Minibinder design against a TusA family sulfurtransferase

Target, a sulfurtransferase TusA family protein from Pseudomonadota: MTFTVLETNSASNQSVELMPGTLAGIIDWQVLDQIFSIIQHSDDTKWRLYSNDTPLPGDKPSKDVDTSGDLASSLQSLNAYLRQAHPRNYCGLVFTDSLTAPTLIRIFNPRFLTSMCNIYGNTPAPSWVVSTMDAAQLAASEKTSPKFQNHGLGKHLPIAPIHPQIADSLDARRMGCPLPLIHTARSLRRLAVGEILEIVTIDPGSVNDIEYLCKSTGAKHLALAEGEYGYSYYVERGPDKKPDNEKLAPQEKE

Starting binder, 64 residues: MTEEELQLIKDFRNMIPFYLKLVVPYGLSDDEALEKIREEFKKKGLPFNEELFQQFKKIVLDNR

Predicted complex (target, then binder):
């Protein structure tokens, strides 16, 4: 039996250097634990937790995590909630300006996330922000958040810059289900093994789709970014395979 | 999201991962993959919705 943990031991020699001004998405749950540990042991730095009860504009307020306690207890409750509400081997809910010396951490509640296919609803804002910045500084820093959250038909989306490390880029920001996955498969098939595909989405909710994509295709999820133009998933094309049974049944060739 | 839309998403979950596997690592064409999906669901006795399959087939072929 093969577990997802075993795939992490076959680590790619490749990494993706994120574009300047983007936030790094946390893929490994253990990295999230390390980030929270840095915050809790920062005696010299004031950290603040901001909660957004209405990450989808116009919805009723909701409070999935009680953050009325001190910071340490609030982070413990939030960590537990994220793992319970998103019981996957892979996080993808959290974005930071630095994995080793963070000052800004944007956290999405999985309850408000849908999939790559969400082209008709509002894209959720973060439900929680943990930062060394005060509210005025934080408001000024929102430059990295996507500004094109447009759910109406016919609206124009800005053209994202081409990332220099990638072999191809798929703009999935206006694709409904199941088109993002279908076009991703076609793009991966055209790439050489080891080449990197960028997939750009409008909604951070693509985390579930990326797990299925990677498992099914053998691709590796190298990096995740939140930027001005959307959310970028960087996946490395995995090796080809031969179905052993097809060799033994030639009259079923198709 | 309606109950019908939730069921459609669940039904696609059975087809989409198999399609991805057939087309990417196995290198099948769309036509070969679609035929293989139908055969595999029948062979394994998996629930199979012909109307959903025809919608999936149309989407795959129309978006080549």
């Amino acid at each position: 039996m093969t577990f997802t943990v075993l795939e992490t031991n076959s680590a790619s020699n490749q990494s993706v250097e994120l574009m300047p001004g983007t936030l790094a998405g946390i893929i490994d749950w253990q990295v999230l634990d390390q980030i929270f540990s840095i915050i809790q042991h920062s005696d010299d730095t004031k950290w603040r937790l901001y909660s957004n009860d209405t990450p989808l504009p116009g919805d009723k307020p909701s409070k999935d995590v009680d953050t009325s306690g001190d910071l340490a207890s609030s982070l413990q409750s939030l960590n537990a909630y994220l793992r319970q509400a998103h019981p996957r081997n892979y996080c993808g809910l959290v974005f930071t300006d630095s994995l080793t010396a963070p000052t800004l951490i944007r956290i999405f509640n999985p309850r408000f996330l849908t999939s790559m296919c969400n082209i008709y609803g509002n894209t959720p804002a973060p439900s929680w922000v943990v930062s060394t910045m005060d509210a005025a500084q934080l408001a000024a820093s929102e430059k990295t958040s996507p500004k094109f959250q447009n759910h109406g038909l016919g609206k124009h989306l800005p053209i994202a810059p081409i990332h220099p490390q990638i072999a191809d880029s798929l703009d999935a920001r206006r694709m409904g289900c199941p088109l993002p996955l279908i076009h991703t498969a076609r793009s991966l098939r055209r790439l050489a093994v080891g080449e990197i595909l960028e997939i750009v989405t409008i909604d951070p909710g693509s985390v579930n789709d990326i797990e299925y994509l990677c498992k099914s295709t053998g691709a590796k999820h190298l990096a995740l970014a939140e930027g001005e133009y959307g959310y970028s998933y960087y996946v490395e094309r995995g090796p080809d395979k031969k179905p052993d049974n097809e060799k033994l049944a030639p009259q079923e060739k198709e | 999201m309606t109950e019908e839309e939730l069921q459609l998403i669940k039904d696609f979950r059975n087809m989409i991962p198999f399609y991805l596997k057939l087309v990417v690592p196995y290198g099948l064409s769309d036509d070969e993959a679609l035929e293989k999906i139908r055969e595999e669901f029948k062979k394994k006795g998996l629930p199979f919705n012909e109307e959903l399959f025809q919608q999936f087939k149309k989407i795959v072929l129309d978006n080549r």

The site centered on the target's helical stretches around Leu179–Arg189 and Tyr212–Thr217, with neighboring loops. From the binder's first helix, Ile16, Leu20 and Val24 lay against target Leu181, Ala185, Ser216 and Thr217, while Pro25 and Tyr26 met target Lys241. The binder's third helix covered Pro178, Leu179 and Ile182, and its Asp30 formed a salt bridge with target Arg186. Every structure and outcome described here was computed, not measured.

Each variant was built on the working design, the best so far, and compared with it. All mutations were in the binder.

1. R13Y with K36R ranked lower than the starting design. Arg13, in the first helix, had only grazed target Tyr212, whereas the tyrosine lay against target Ile119 and Cys177 in a shifted pose. Position 36, in the second helix, made no lasting contact either way. The contacts did not explain the decline.

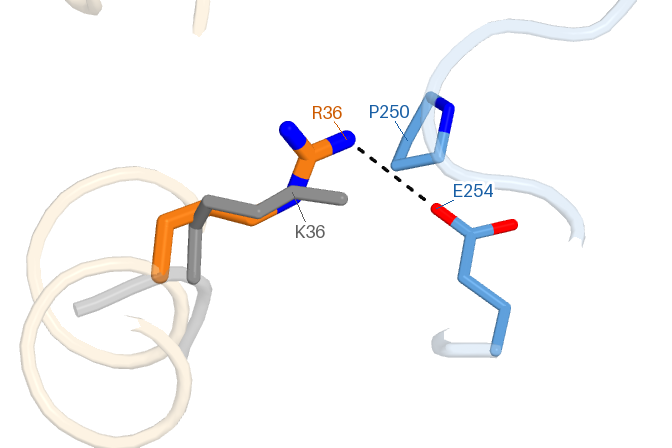
K36R near target Pro250 and Glu254, with the old side chain gray, the new one orange and target residues blue. Each close-up shows one of several predicted models, with close polar atoms joined by dashes; the discussion ignores those that don't recur across predictions.

2. L20I and P25L together ranked far lower, and no reliable pose emerged. Binder Leu20 had rested on target Leu181 and Ser216. Pro25 had rested on target Thr217 and Lys241, with a main-chain hydrogen bond to the latter. Isoleucine branches closer to the backbone than leucine, and leucine lacks proline's rigidity, so either could have disturbed this patch.

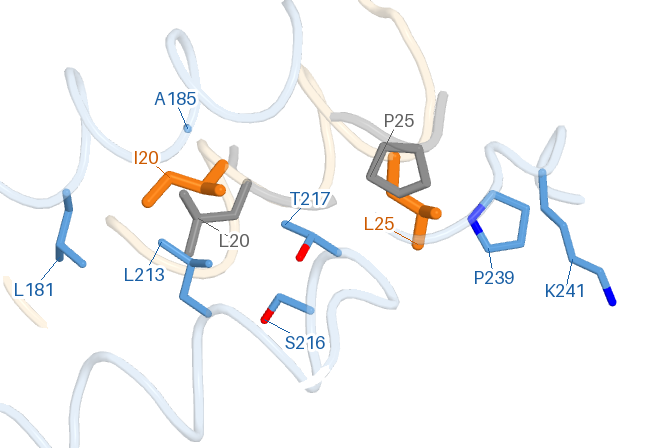
P25L and L20I with target Leu181, Ser216, Thr217 and Lys241.

3. Combining R13S, P25H and Y26Q gave a much lower ranking. The complex could not be modelled with confidence. Binder Arg13 had contributed little contact, but Pro25 and Tyr26 had held the end of the first helix against target Thr217, Lys241 and Pro243. More polar replacements may have undone that packing.

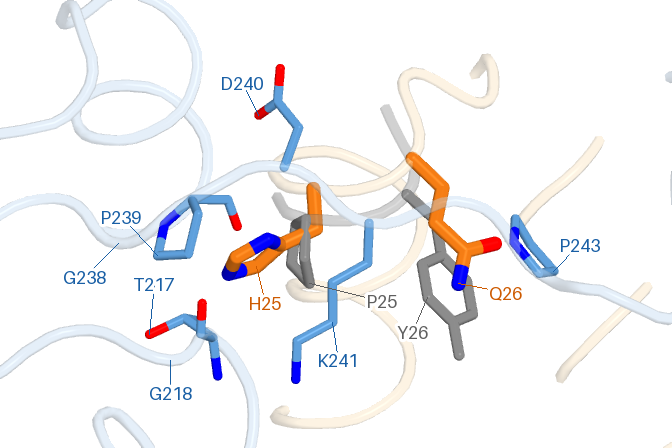
P25H and Y26Q with target Thr217, Lys241 and Pro243.

4. The variant carrying I16L, Y19N and L20E was predicted to bind far more weakly, and its placement was uncertain. Binder Ile16 and Leu20 had both covered target Leu181, while Tyr19 had brushed Ile182 and Arg186. A charged glutamate on this largely nonpolar surface was a plausible cause, though it was not tested alone.

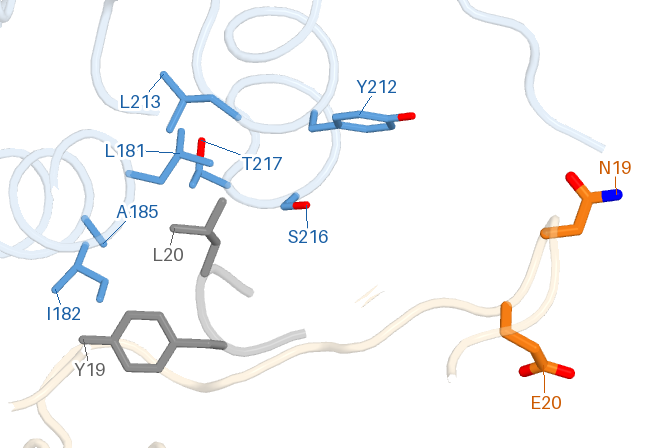
L20E and Y19N with target Leu181, Ile182 and Ser216.

5. P25L with R64Q ranked lower. Although the pose shifted, binder Leu25 kept the proline's packing and main-chain hydrogen bond, which cast suspicion on L20I for the more severe result in variant 2. At the binder's C-terminus, Arg64 had lain against target Arg186, but glutamine only skimmed Leu170, and binder Asn63 lost its hydrogen bond to Arg186. New contacts from binder Phe18 to target Leu248–Pro250 apparently did not compensate.

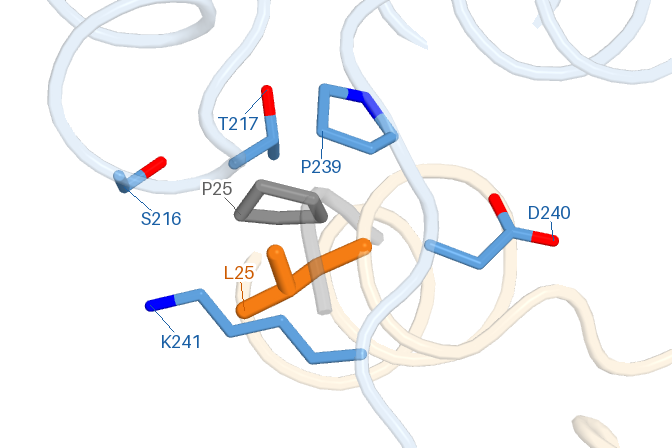
P25L with target Thr217, Asp240 and Lys241.

6. With D30S and V60N, predicted binding was weaker. In the second helix, Ser30 still touched target Arg186 but lacked the charge for the aspartate's salt bridge. In the third, Asn60 kept the backbone hydrogen bond to Arg186 but lost the valine's packing on target Ile182. The pose shifted, and either loss could have mattered.

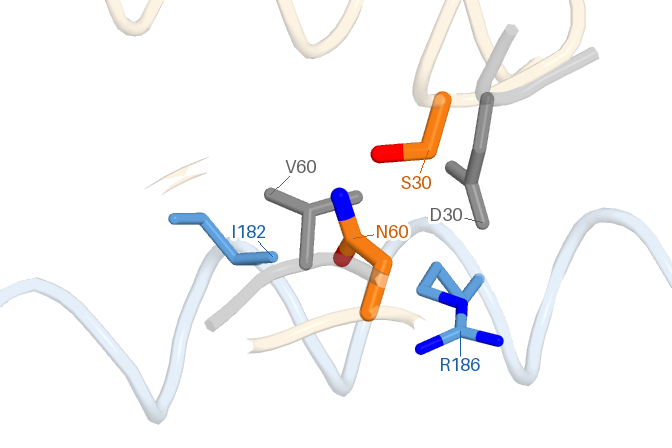
V60N and D30S with target Ile182 and Arg186.

7. K21L, P25K and I59M ranked far below the working design, with no dependable pose. Binder Lys21 had only skimmed target Ser216, and Ile59 had covered target Pro178 and Leu179. A lysine in place of Pro25 would have put positive charge near target Lys241, but the mutations' effects could not be separated.

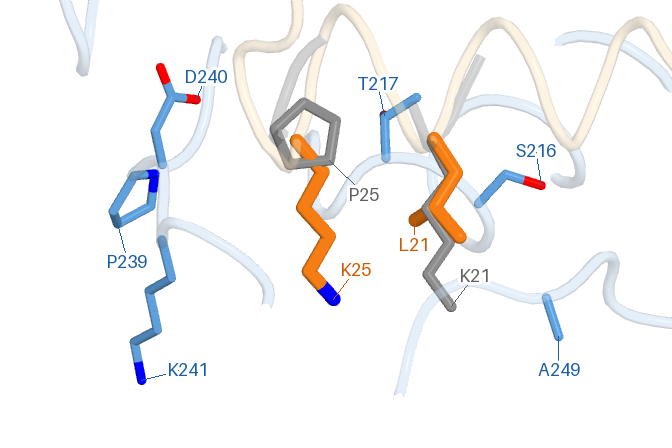
P25K and K21L with target Ser216, Thr217 and Lys241.

8. The pair E32K and I59F ranked lower. Binder Phe59 kept the isoleucine's contacts with target Pro178 and Leu179 and also reached Ile182. Position 32, in the second helix, stayed clear of the target. The contacts gave no reason for the drop, though the charge reversal might have affected the binder itself.

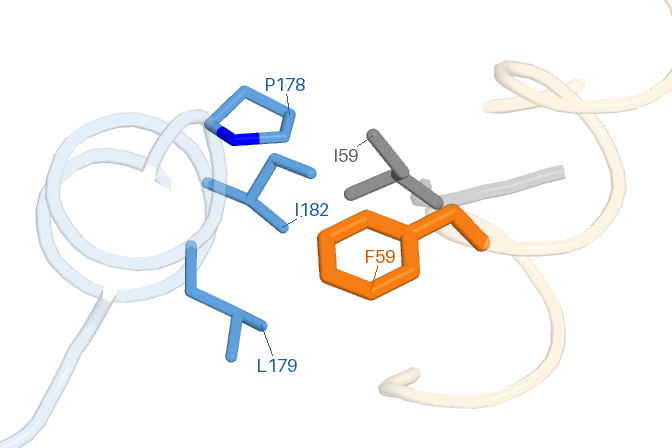
I59F with target Pro178, Leu179 and Ile182.

9. V24I with E32I was predicted to bind much more weakly. Like the valine, binder Ile24 touched target Ala185 and Thr217, and it added Leu188. However, the pose shifted and binder Leu20 came off target Leu181, even as Asp30 gained a salt bridge to target Arg189. The extra bulk may have displaced the first helix, or the nonpolar Ile32, which made no lasting target contact, may have suited the fold poorly.

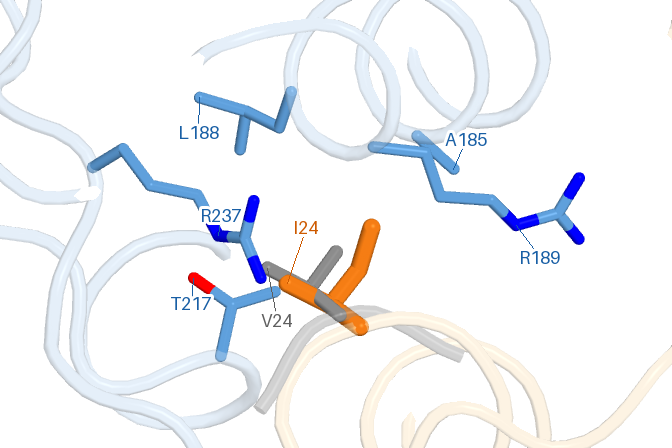
V24I with target Ala185, Leu188 and Thr217.

10. K10E, P17S and K44R ranked higher and became the working design. Binder Pro17 had only grazed target Ser216, whereas serine hydrogen-bonded to Ser216 and Tyr212 and lay against the tyrosine. Its hydroxyl suited these polar partners, and removing a proline may have steadied the first helix. Positions 10 and 44 made no lasting target contact before or after. In the shifted pose, binder Met1 and Glu5 also reached target Arg106, and Met1 bonded to Glu142. P17S offered the most direct explanation but was not isolated.

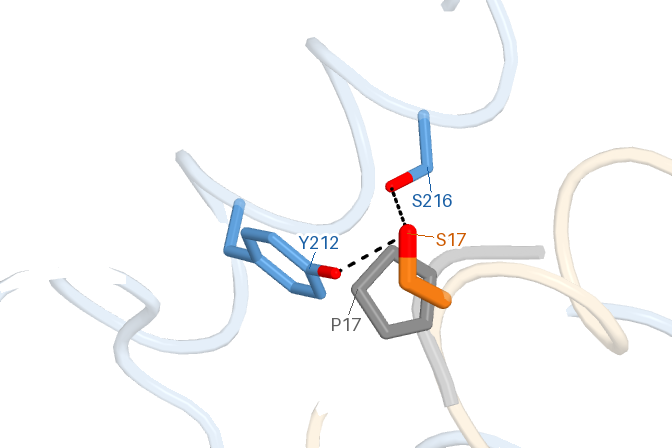
P17S with target Tyr212 and Ser216.

11. E4K, Y19F and D62E left the ranking about the same and were not kept. Binder Tyr19 now lay on target Ile182 and Ala185, and phenylalanine retained only Ile182. Positions 4 and 62, near the binder's ends, stayed marginal. Elsewhere, binder Gln55 gained contact with target Ile27, while Arg13 and Val24 lost hydrogen bonds. The tyrosine hydroxyl appeared dispensable in this combination.

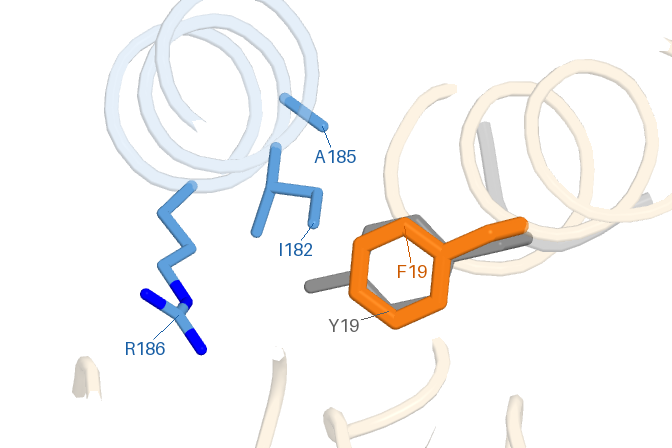
Y19F with target Ile182, Ala185 and Arg186.

12. R13L, V24Q and Y26Q ranked far lower. In the working design, binder Arg13 had lain along target Cys117–Ile119 and hydrogen-bonded to the backbone of Asn118 and Gly121, which a leucine side chain cannot do. Val24 had packed on target Ala185, Leu188 and Thr217, and Tyr26 on Lys241 and Pro243. The binder took a different pose in which none of the replacements held the target, suggesting that some of these contacts had anchored it.

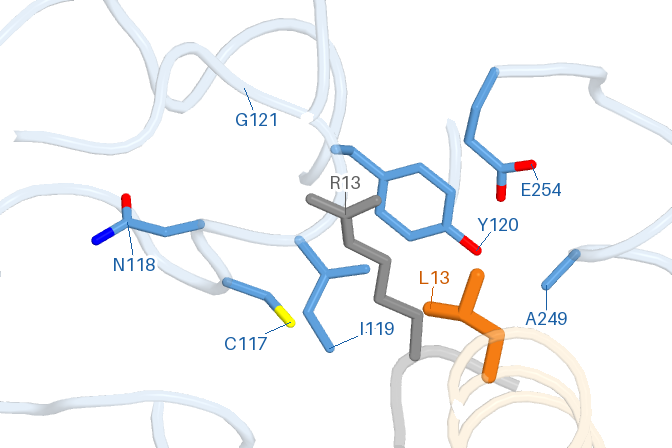
R13L with target Cys117, Asn118, Ile119 and Gly121.

13. With E3D, E4D and I59F, predicted binding was essentially unchanged, and the working design stayed. The shorter aspartates lost the glutamates' faint contacts. Binder Phe59 again covered target Pro178, Leu179 and Ile182, but gave up Ile59's contacts with target Ile26 and Tyr90. As in variant 8, the larger ring brought no evident benefit.

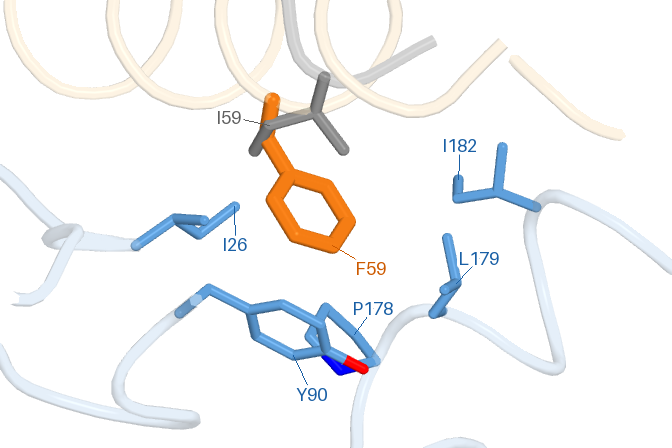
I59F with target Ile26, Tyr90, Pro178, Leu179 and Ile182.

14. N14E with K43R was predicted to bind more tightly, and both mutations were carried forward. Neither original residue had held the target. Binder Glu14 just reached target Pro250, while Arg43, in the second helix, hydrogen-bonded to the backbone of target Glu246, plausibly helped by arginine's longer reach. The pose shifted, and binder Asn63 gained a backbone hydrogen bond to target His183. Binder Met1 and Glu5 lost their links to Arg106 and Glu142, so those were apparently not essential.

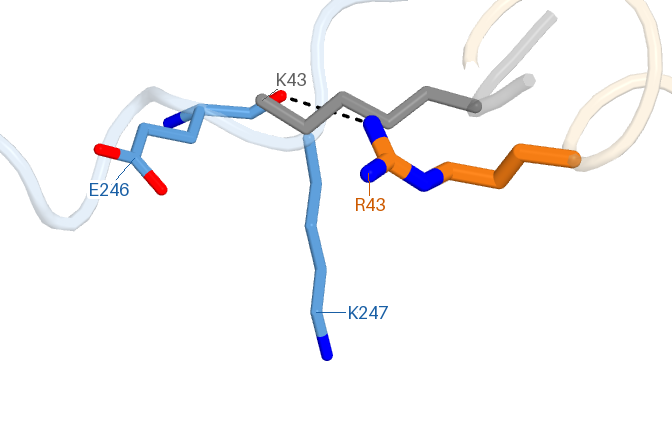
K43R with target Glu246 and Lys247.

15. Y19L, R43H and R44Y ranked much lower. Binder Leu19 still packed on target Ile182, but the shorter His43 lost the bond to Glu246 and only brushed Lys247. Arg44 had rested on target Ala249, and in a shifted pose the tyrosine packed on Lys247 and Leu248 and hydrogen-bonded to the backbone of Lys247–Ala249. Losing Arg43's bond may have contributed, but the contacts did not account for so large a fall.

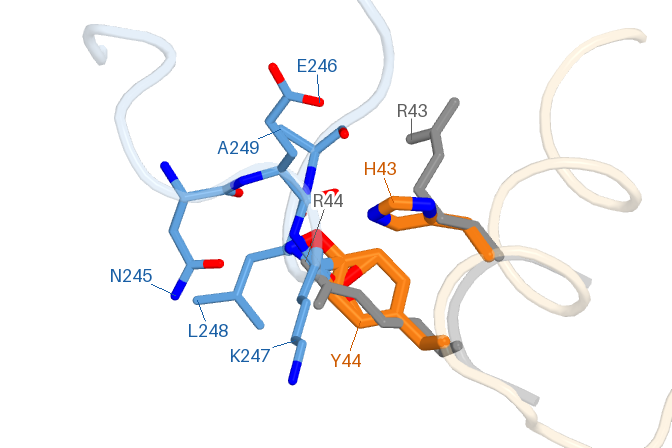
R44Y and R43H with target Glu246, Lys247, Leu248 and Ala249.

The best design overall was variant 14, carrying K10E, N14E, P17S, K43R and K44R. It ranked higher than the starting binder, and its interface was predicted with confidence.

Final binder: MTEEELQLIEDFREMISFYLKLVVPYGLSDDEALEKIREEFKRRGLPFNEELFQQFKKIVLDNR

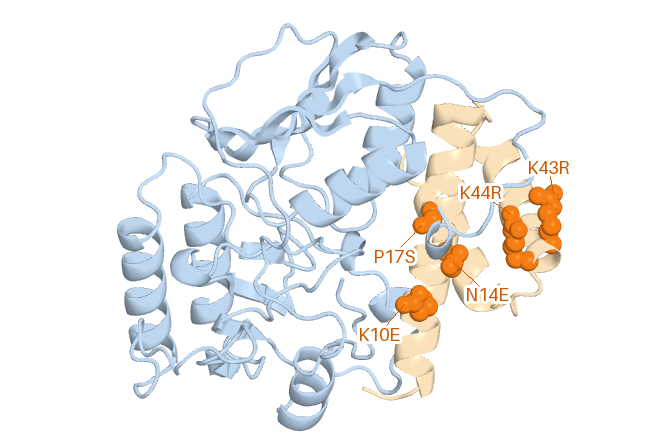
The whole final complex, with the target pale blue, the binder pale orange and side chains that differ from the start as orange spheres.

The predictions favored a nonpolar binder face over the target's helices. Binder Phe12, Ile16 and Ile59 covered target Pro178, Leu20 lay on Leu181 and Leu213, Tyr19 and Val60 lay on Ile182, and the compact Val24 fitted against Ala185, Leu188 and Thr217. Binder Pro25 and the aromatic Tyr26 continued this face onto target Lys241.

Around that core, they favored well-placed polar groups: a small hydroxyl side chain at binder position 17 for target Tyr212, an acid at 30 for Arg186, and a long hydrogen-bond donor at 43 for the Glu246 backbone. The binder's backbone at Val60 and Asn63 also engaged Arg186.

Mutations at binder positions 20, 24, 25 and 26 appeared only in lower-ranking variants, so the predictions argued against altering them, particularly by adding polarity or, at 24, bulk. Enlarging Ile59 offered no predicted gain, and added contacts did not reliably raise the ranking. Because mutations always came in groups, these preferences remained inferences about the individual positions.